Engineer: What is the target?

Analyst: Dihydrofolate reductase from Cyclonatronum, an enzyme of folate metabolism. The binder is a nanobody.

Engineer: Here are the sequences, each numbered sequentially rather than by an antibody scheme.

Target: MPEFIIIAAHDPNLVIGKDGSMPWHYPDDLKHFKQTTLGSPLIMGRKTFESIGGKPLPGRPCYVLSRSKRKAEGVTFFKDFPEALLYFSQSSYERVFIAGGSVLYNQFLIMSNKMIITEIRQTYDGDTFFPEYRDQIPEKWKLISSEDRDDFVIKTYQNTQPEPYY

Starting nanobody: QVQLVESGGGLVQAGGSLRLSCAASGSLDSVDAMGWYRQAPGKERELVAAISVGSDSTYYADSVKGRFTISRDNAKNTVYLQMNSLKPEDTAVYYCAALEFPKGWSYWGQGTQVTVSS

Here is the predicted structure of the unmutated complex.
Amino acid sequence: MPEFIIIAAHDPNLVIGKDGSMPWHYPDDLKHFKQTTLGSPLIMGRKTFESIGGKPLPGRPCYVLSRSKRKAEGVTFFKDFPEALLYFSQSSYERVFIAGGSVLYNQFLIMSNKMIITEIRQTYDGDTFFPEYRDQIPEKWKLISSEDRDDFVIKTYQNTQPEPYY
Amino acid sequence: QVQLVESGGGLVQAGGSLRLSCAASGSLDSVDAMGWYRQAPGKERELVAAISVGSDSTYYADSVKGRFTISRDNAKNTVYLQMNSLKPEDTAVYYCAALEFPKGWSYWGQGTQVTVSS
């Protein structure tokens, strides 16, 4: 069973998106995302996959949760969360990153081993949100690192009680 | 910030070849892939080809497989699109773009016209 890691950026009000896109542009955070996830699989929802053009990322295995039956070269689709878990439980991957959106974050929150959260300092208008987790610190989510930057803080949380889904 | 400048477009007869270039300036540290979109008049933009910044992995649209080749010169931060066996339906404005996952295709060039006459 690989380690499942949520990676996300949200503002002070848990905004992650507006009108199908990220409302901010912080290249240093996108560099962090790239460096952290490089060499590991990314799981994303259909809307997130469509926001990058609906095509596979060259050189990265793409894994998409979508209820609709879909097929694309270079992309593995799962109809639901249990199918994805079974697939990765039989794989040799050490780590798997959950890259959003909101539906996936909600589904993976309780079973994920870690969260790597970028807390954006500025507030944005948004219509898509990260699930509330801050009232579960430190009992469920133990802060294990914090890295201050000018425009954001990167925090890593360890799940003290990861729940098996199946 | 990343700036992208395309060159190499022009008029060519069907069956001919063109090579597009895209020079990138600025840091590519946040960029996962570079690629080429095209847009014909009255049509939506479509991704034609892409190449990973960190590897030689490539993507091609079905309509161009076997005819177009994308490549990179890491020393010059330049991406090339070799277009062979060109058809009139390849006529479009071709845009270089850079992908920053999970935000999307964040950087775009101004475009270069490719016209394939019959």
């Amino acid at each position: 069973m690989p380690e499942f890691i949520i990676i996300a950026a949200h503002d002070p009000n848990l905004v992650i998106g507006k009108d199908g896109s990220m409302p901010w542009h912080y290249p240093d955070d996108l560099k962090h995302f790239k460096q952290t996830t490089l060499g590991s699989p990314l799981i994303m929802g259909r809307k997130t996959f469509e926001s990058i053009g609906g095509k596979p990322l060259p050189g990265r295995p793409c894994y998409v949760l979508s209820r609709s039956k879909r097929k694309a070269e270079g992309v593995t689709f799962f109809k639901d969360f249990p199918e994805a878990l079974l697939y990765f439980s039989q794989s040799s991957y050490e780590r798997v990153f959950i890259a959003g959106g909101s539906v996936l974050y909600n589904q993976f929150l309780i079973m994920s081993n870690k969260m790597i959260i970028t807390e954006i300092r500025q507030t944005y208008d948004g219509d898509t949100f990260f699930p509330e987790y801050r009232d579960q610190i430190p009992e469920k989510w133990k802060l294990i690192s914090s890295e201050d930057r000018d425009d954001f803080v990167i925090k890593t949380y360890q799940n003290t009680q990861p729940e098996p889904y199946y | 910030q990343v700036q992208l400048v395309e060159s190499g477009g022009g008029l060519v007869q069907a069956g001919g070849s063109l090579r597009l270039s895209c020079a990138a300036s600025g840091s590519l540290d946040s960029v996962d892939a570079m690629g080429w979109y095209r847009q014909a008049p009255g049509k939506e933009r479509e991704l034609v080809a892409a190449i990973s910044v960190g590897s030689d992995s490539t993507y091609y649209a079905d309509s161009v497989k076997g005819r177009f080749t994308i490549s990179r010169d890491n020393a010059k931060n330049t991406v090339y699109l070799q277009m062979n066996s060109l058809k009139p339906e390849d006529t479009a404005v071709y845009y270089c773009a850079a992908l920053e996952f999970p935000k999307g295709w964040s950087y775009w060039g101004q475009g270069t016209q490719v016209t394939v006459s019959s």

Where is the site?

Analyst: It includes the target's hydrophobic F33, L42, M44, I52 and L57, bordered by a loop from M22 to H25 and the basic K31, K34, K55 and R60. Every structure here, and every gain, loss or neutral effect, is a computational estimate rather than a measurement.

Engineer: The first step combines L28->Q in CDR1, Y59->D in CDR2 and F101->I in CDR3. What happens?

Analyst: It is computed to be strongly unfavorable, with no reliable pose, so the start remains the working design. The binder's L28 only grazes the target, but Y59 lies against target K55 and P56, and F101 fills the hydrophobic pocket. Losing those rings may matter, though the mutations cannot be separated.

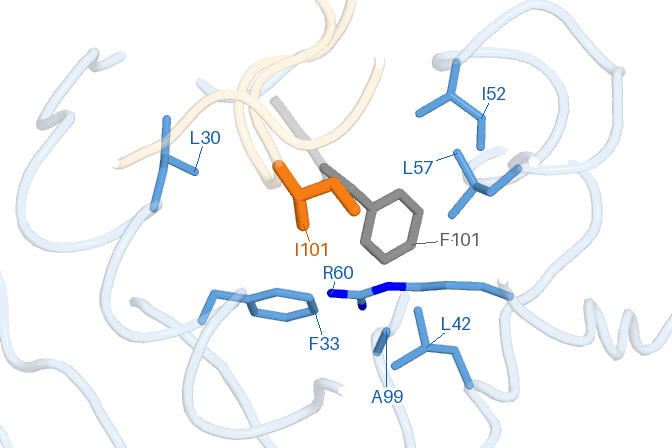
F101->I overlaid on the earlier pose near target F33, I52 and L57, with the old side chain gray, the new one orange and target residues blue. Each close-up shows one of several predicted models, with close polar atoms joined by dashes; the description keeps to bonds found in a majority of the models.

Engineer: What about V31->I in CDR1?

Analyst: That is computed to be highly unfavorable and is dropped. The binder's V31 and D29 both lose their backbone hydrogen bonds to target K34. The extra carbon may disturb the loop, but the contacts do not show how.

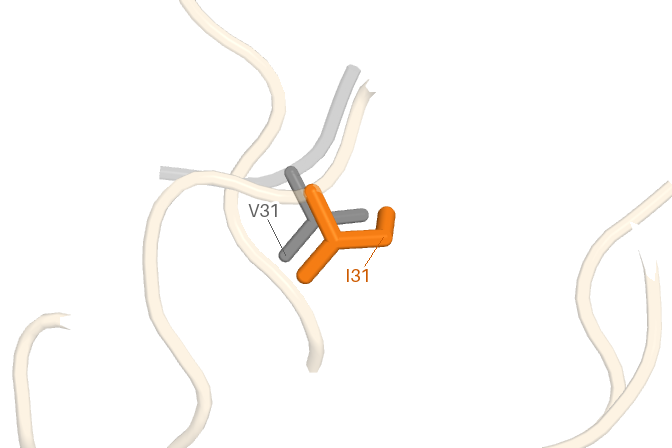
V31->I, with the old binder overlaid on the new pose and no target residue close enough to draw.

Engineer: And E100->Y in CDR3?

Analyst: Also computed to be strongly unfavorable, so the glutamate stays. It hydrogen-bonds to target H25 and rests against L30, whereas the tyrosine variant has no dependable pose. A bulky ring probably cannot reproduce the carboxylate's geometry.

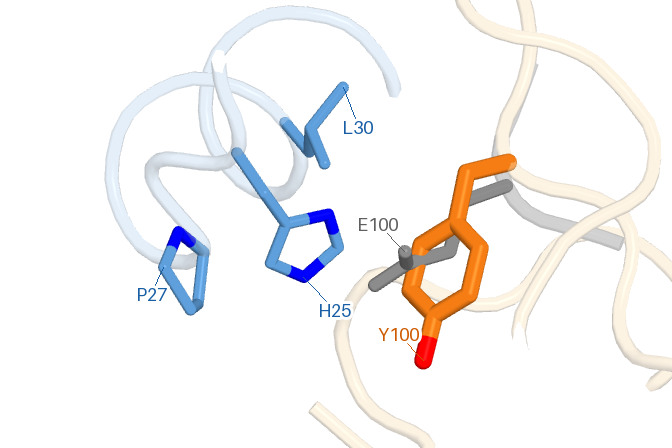
E100->Y near target H25, P27 and L30.

Engineer: Suppose CDR1 takes D29->Y, V31->W and A33->S.

Analyst: The set is computed to be very unfavorable and is discarded. The nanobody docks differently, losing D29's salt bridge to target K31, the backbone bonds to K34 and A33's contact with P58. Neither new ring finds a steady partner, and the serine merely brushes target L86.

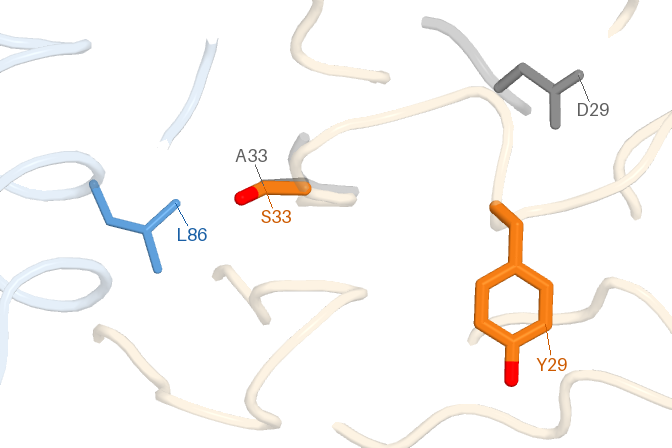
D29->Y and A33->S with target L86, the old binder overlaid on the new pose.

Engineer: How do F101->W, K103->Y and Y107->N fare in CDR3?

Analyst: They are computed to be unfavorable and are not kept. The pose changes, with the tryptophan lying among target F4, L85 and M111, outside the original pocket. K103's hydrogen bonds to the backbone of target M22 and W24 disappear, as does Y107's contact with H25. No single mutation can be blamed.

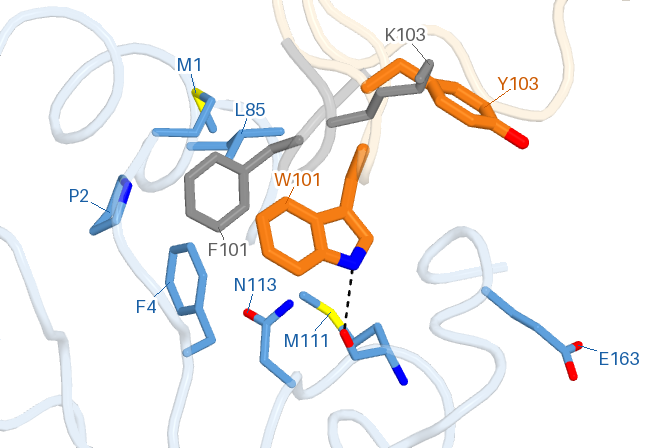
F101->W and K103->Y with target F4, L85 and M111, the old binder overlaid on the new pose.

Engineer: What does D29->S do alone?

Analyst: It is computed to be strongly unfavorable, so D29 stays. The pose shifts, and the serine has no steady contact. A neutral side chain cannot form the salt bridge with target K31, which suggests that this charge pair helps position CDR1.

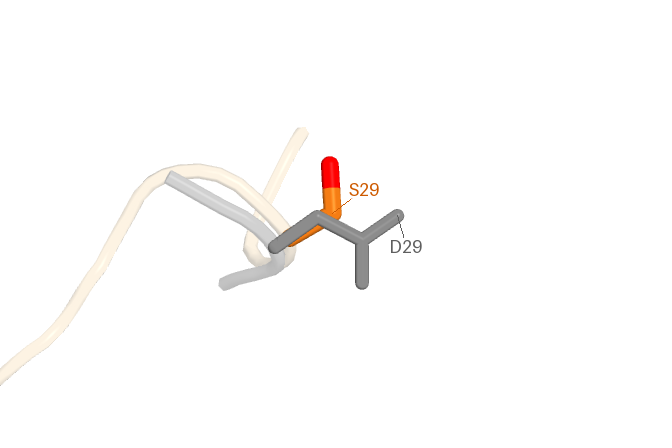
D29->S, with the old binder overlaid on the new pose and no target residue close enough to draw.

Engineer: And S52->D in CDR2?

Analyst: This is computed to be favorable and enters the working design. Both side chains rest against target P58, and the binder's D29 even loses its backbone bond to K34, so the contacts do not explain the gain. Added negative charge might suit the site's basic rim.

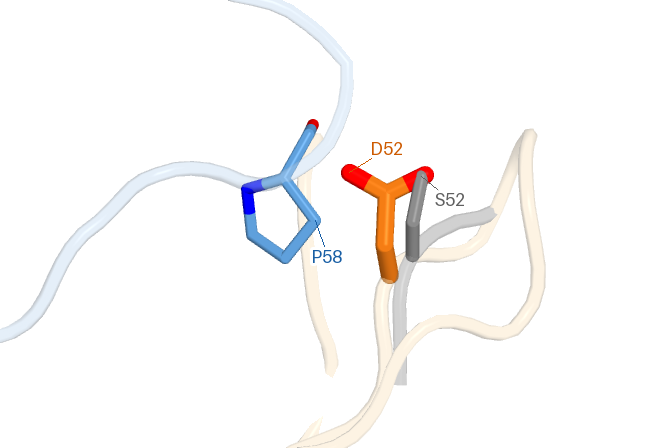
S52->D beside target P58.

Engineer: What comes of K103->E?

Analyst: The charge reversal is computed to be unfavorable, and the lysine is retained. Glutamate still touches target M22 and L30 but loses H25 and the bonds to the M22 and W24 backbone. The binder's Y59 also loses a hydrogen bond to target K55. Lysine can donate hydrogen bonds to backbone carbonyls and a carboxylate cannot, which likely explains the loss.

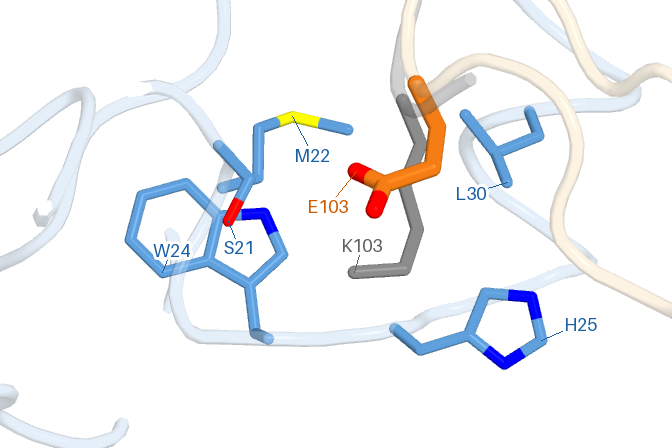
K103->E near target M22, W24, H25 and L30.

Engineer: Consider A33->R in CDR1, S55->G in CDR2 and W105->F in CDR3.

Analyst: Together they are computed to be favorable, and all three join D52 in the working design. Where alanine had no steady contact by this stage, arginine hydrogen-bonds to the backbone of target I52 and P56. The binder's D32 moves from target K34 to lie against L57 and P58, and D29 regains its backbone bond. In exchange, W105's hydrogen bond and packing with target I52 go, as does S55's faint contact with P58. The arginine is a plausible contributor, but the credit belongs to the set.

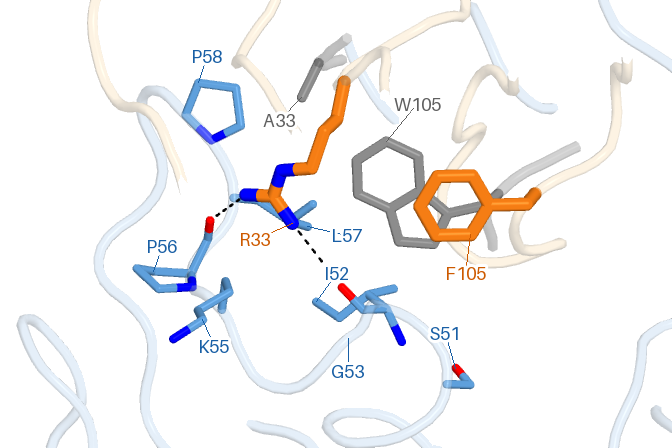
A33->R and W105->F near target I52, P56, L57 and P58.

Engineer: From there, what about R33->H, D52->T and F101->M?

Analyst: That step is computed to be highly unfavorable and is set aside, with no reliable pose. Histidine may be too short for arginine's backbone bonds, threonine removes the charge beside target P58, and methionine puts a flexible chain in the pocket. Any could contribute.

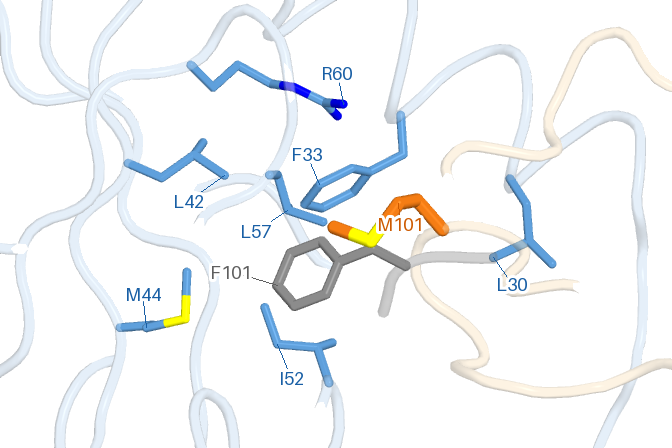
F101->M overlaid on the earlier pose near target F33, M44, I52 and L57.

Engineer: And F101->L by itself?

Analyst: It is computed to be unfavorable, so phenylalanine stays. The ring touches target F33, M44, T48, I52, L57 and A99, while leucine reaches only I52 and L57 in an altered pose. Hydrophobicity alone seems insufficient, and the ring's size and flat shape probably matter.

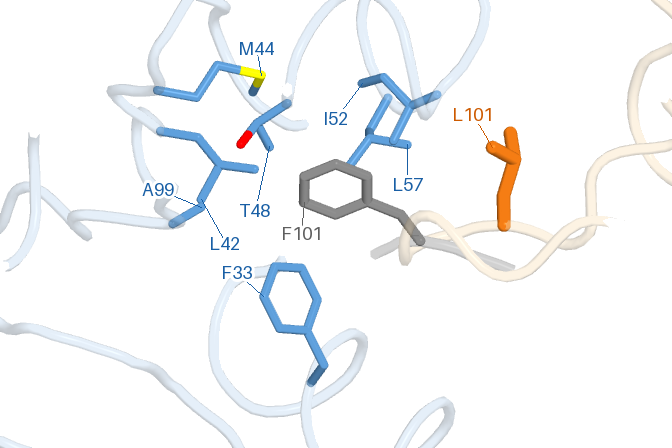
F101->L with target F33, M44, T48, I52, L57 and A99.

Engineer: What happens with D32->R, Y59->F and F101->R?

Analyst: The combination is computed to be strongly unfavorable and is left behind, with no credible pose. Arginine replaces D32's salt bridge to target R60 with a likely repulsion, and the other arginine brings charge to the hydrophobic pocket. Y59, beside target K55, loses only its hydroxyl, but its share is unknown.

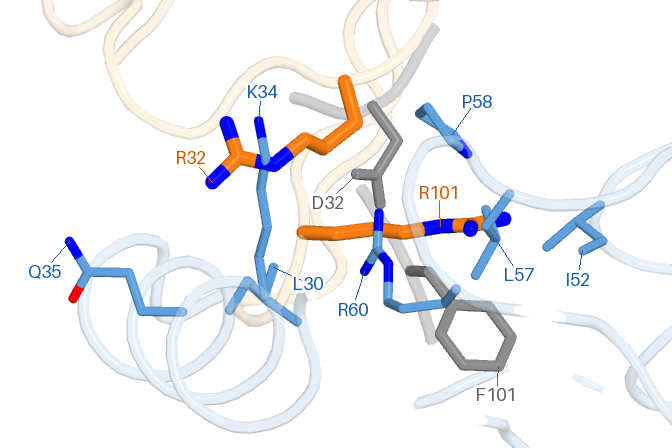
F101->R and D32->R overlaid on the earlier pose near target I52, L57, P58 and R60.

Engineer: How about R33->D?

Analyst: Computed to be very unfavorable, it leaves the working design unchanged. No dependable pose emerges. Aspartate cannot donate arginine's hydrogen bonds to the backbone of target I52 and P56. Since alanine was tolerated earlier, placing negative charge near those carbonyls may be an additional problem.

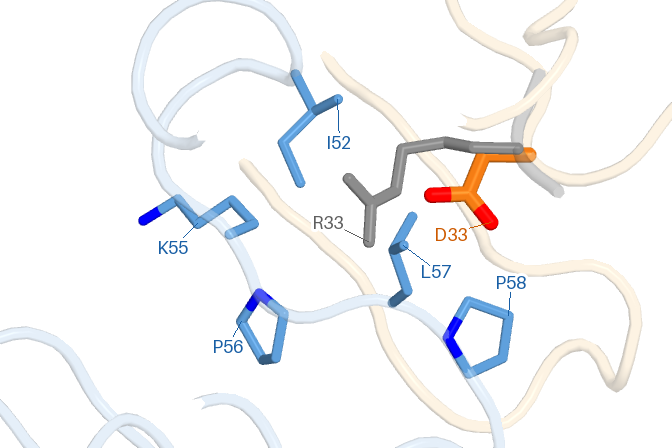
R33->D overlaid on the earlier pose near target I52, P56 and P58.

Engineer: Take L28->Y and D29->G in CDR1, with L99->V in CDR3.

Analyst: These are computed to be strongly unfavorable and are not carried forward. Tyrosine finds no steady contact, and valine keeps leucine's contact with target I52. Glycine only skims target K31 and K34, losing the salt bridge and backbone bond. That agrees with D29->S, although this step does not isolate it.

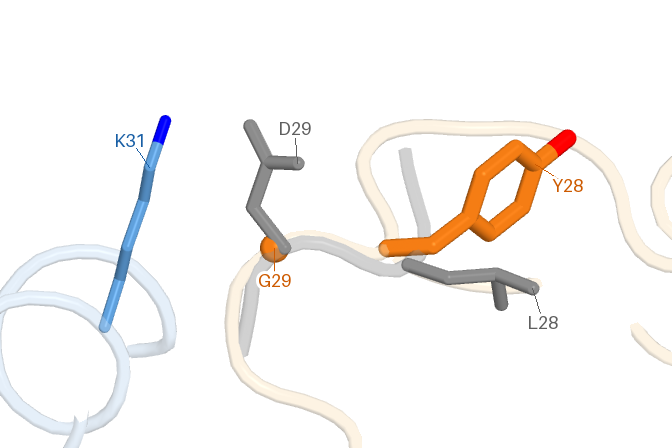
D29->G and L28->Y with target K31.

Engineer: What of Y107->E in CDR3?

Analyst: It is computed to be about neutral, so the working design keeps tyrosine. Either side chain lies against target H25 and hydrogen-bonds to it, suggesting that a ring is optional. Small shifts elsewhere, including loss of D29's backbone bond, have little net effect.

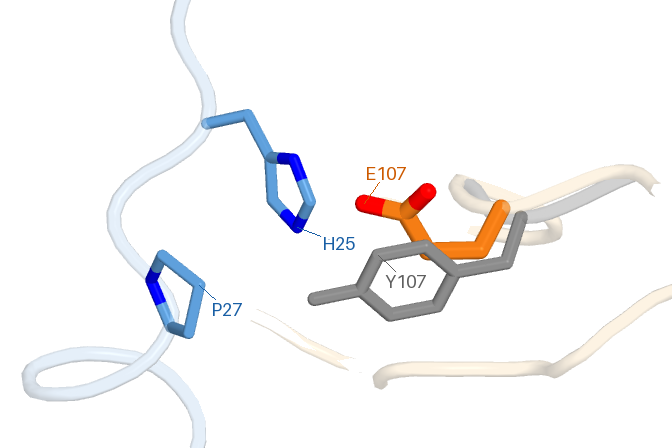
Y107->E near target H25 and P27.

Engineer: And S30->A in CDR1, with L99->F and Y107->F?

Analyst: This step is computed to be unfavorable and is dropped. Alanine keeps serine's contacts with target L30 and K31, and F99 touches target S51 as well as I52. However, F107 cannot hydrogen-bond to H25, and F101 loses contact with target M44. The neutral Y107->E also lost the M44 contact, so the missing hydrogen bond is a likelier suspect, though unproven.

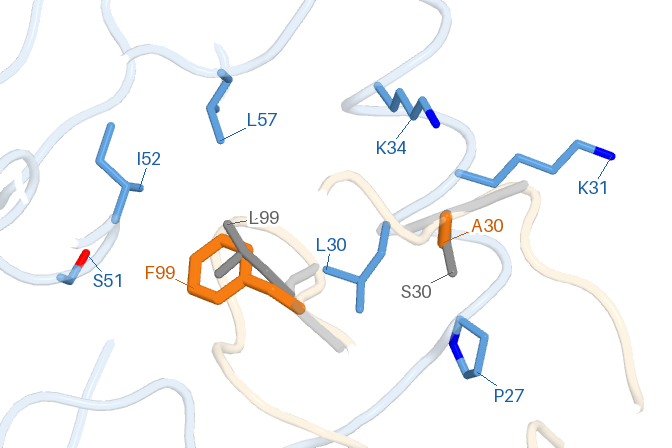
S30->A and L99->F near target L30, K31, S51 and I52.

Engineer: What do V31->I, D32->R and K103->Y give?

Analyst: They are computed to be highly unfavorable, yield no reliable pose and are discarded. V31->I was already costly alone. The others remove the acidic partner of target R60 and the amine that bonds to the M22 and W24 backbone.

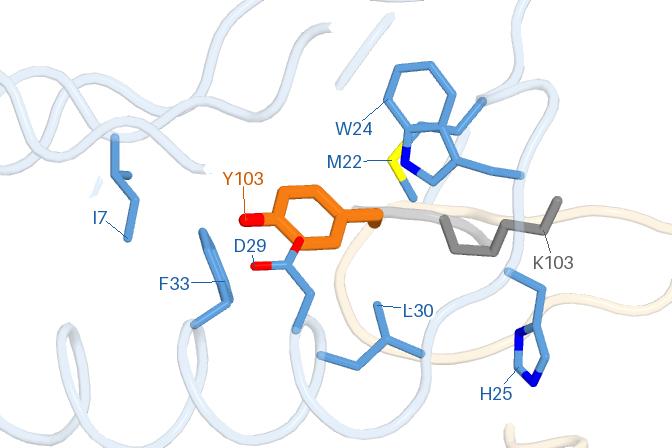
K103->Y near target M22, W24, H25 and L30.

Engineer: And P102->D in CDR3?

Analyst: That is computed to be strongly unfavorable, again without a dependable pose, so proline stays. It rests against target F33 and probably stiffens the loop beside F101. Aspartate would loosen that backbone and set a charge against a hydrophobic surface.

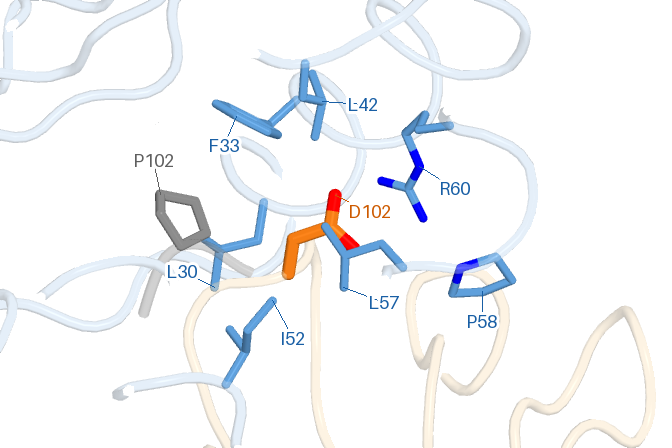
P102->D overlaid on the earlier pose near target L30, F33 and L57.

Engineer: Which design comes out best overall?

Analyst: The one carrying A33->R, S52->D, S55->G and W105->F. It is computed to be favorable relative to the start, with a confidently modelled interface, though real binding is unknown.

Final nanobody: QVQLVESGGGLVQAGGSLRLSCAASGSLDSVDRMGWYRQAPGKERELVAAIDVGGDSTYYADSVKGRFTISRDNAKNTVYLQMNSLKPEDTAVYYCAALEFPKGFSYWGQGTQVTVSS

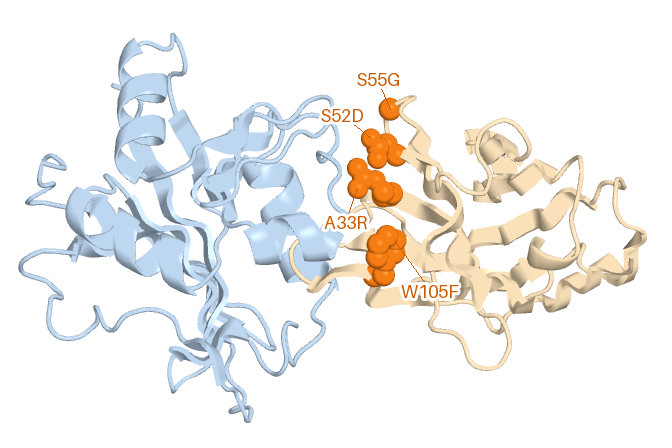
The final complex, with the target pale blue, the binder pale orange and side chains that differ from the start as orange spheres.

Engineer: So what does this target want from a binder?

Analyst: The predictions favor phenylalanine at binder position 101 in the hydrophobic pocket, with P102 against target F33. They favor acidic D29 and D32 facing target K31 and R60, and long hydrogen-bond donors, R33 and K103, reaching the target's backbone, although the evidence for D32 comes only from combined mutations. Target H25 suits hydrogen-bonding partners: glutamate at binder position 100, and tyrosine or glutamate at 107. Aspartate is preferred over serine at binder position 52, for unclear reasons. The predictions argue against shrinking F101, enlarging V31, neutralizing D29, putting a ring in place of E100, or placing acids at binder positions 33, 102 and 103.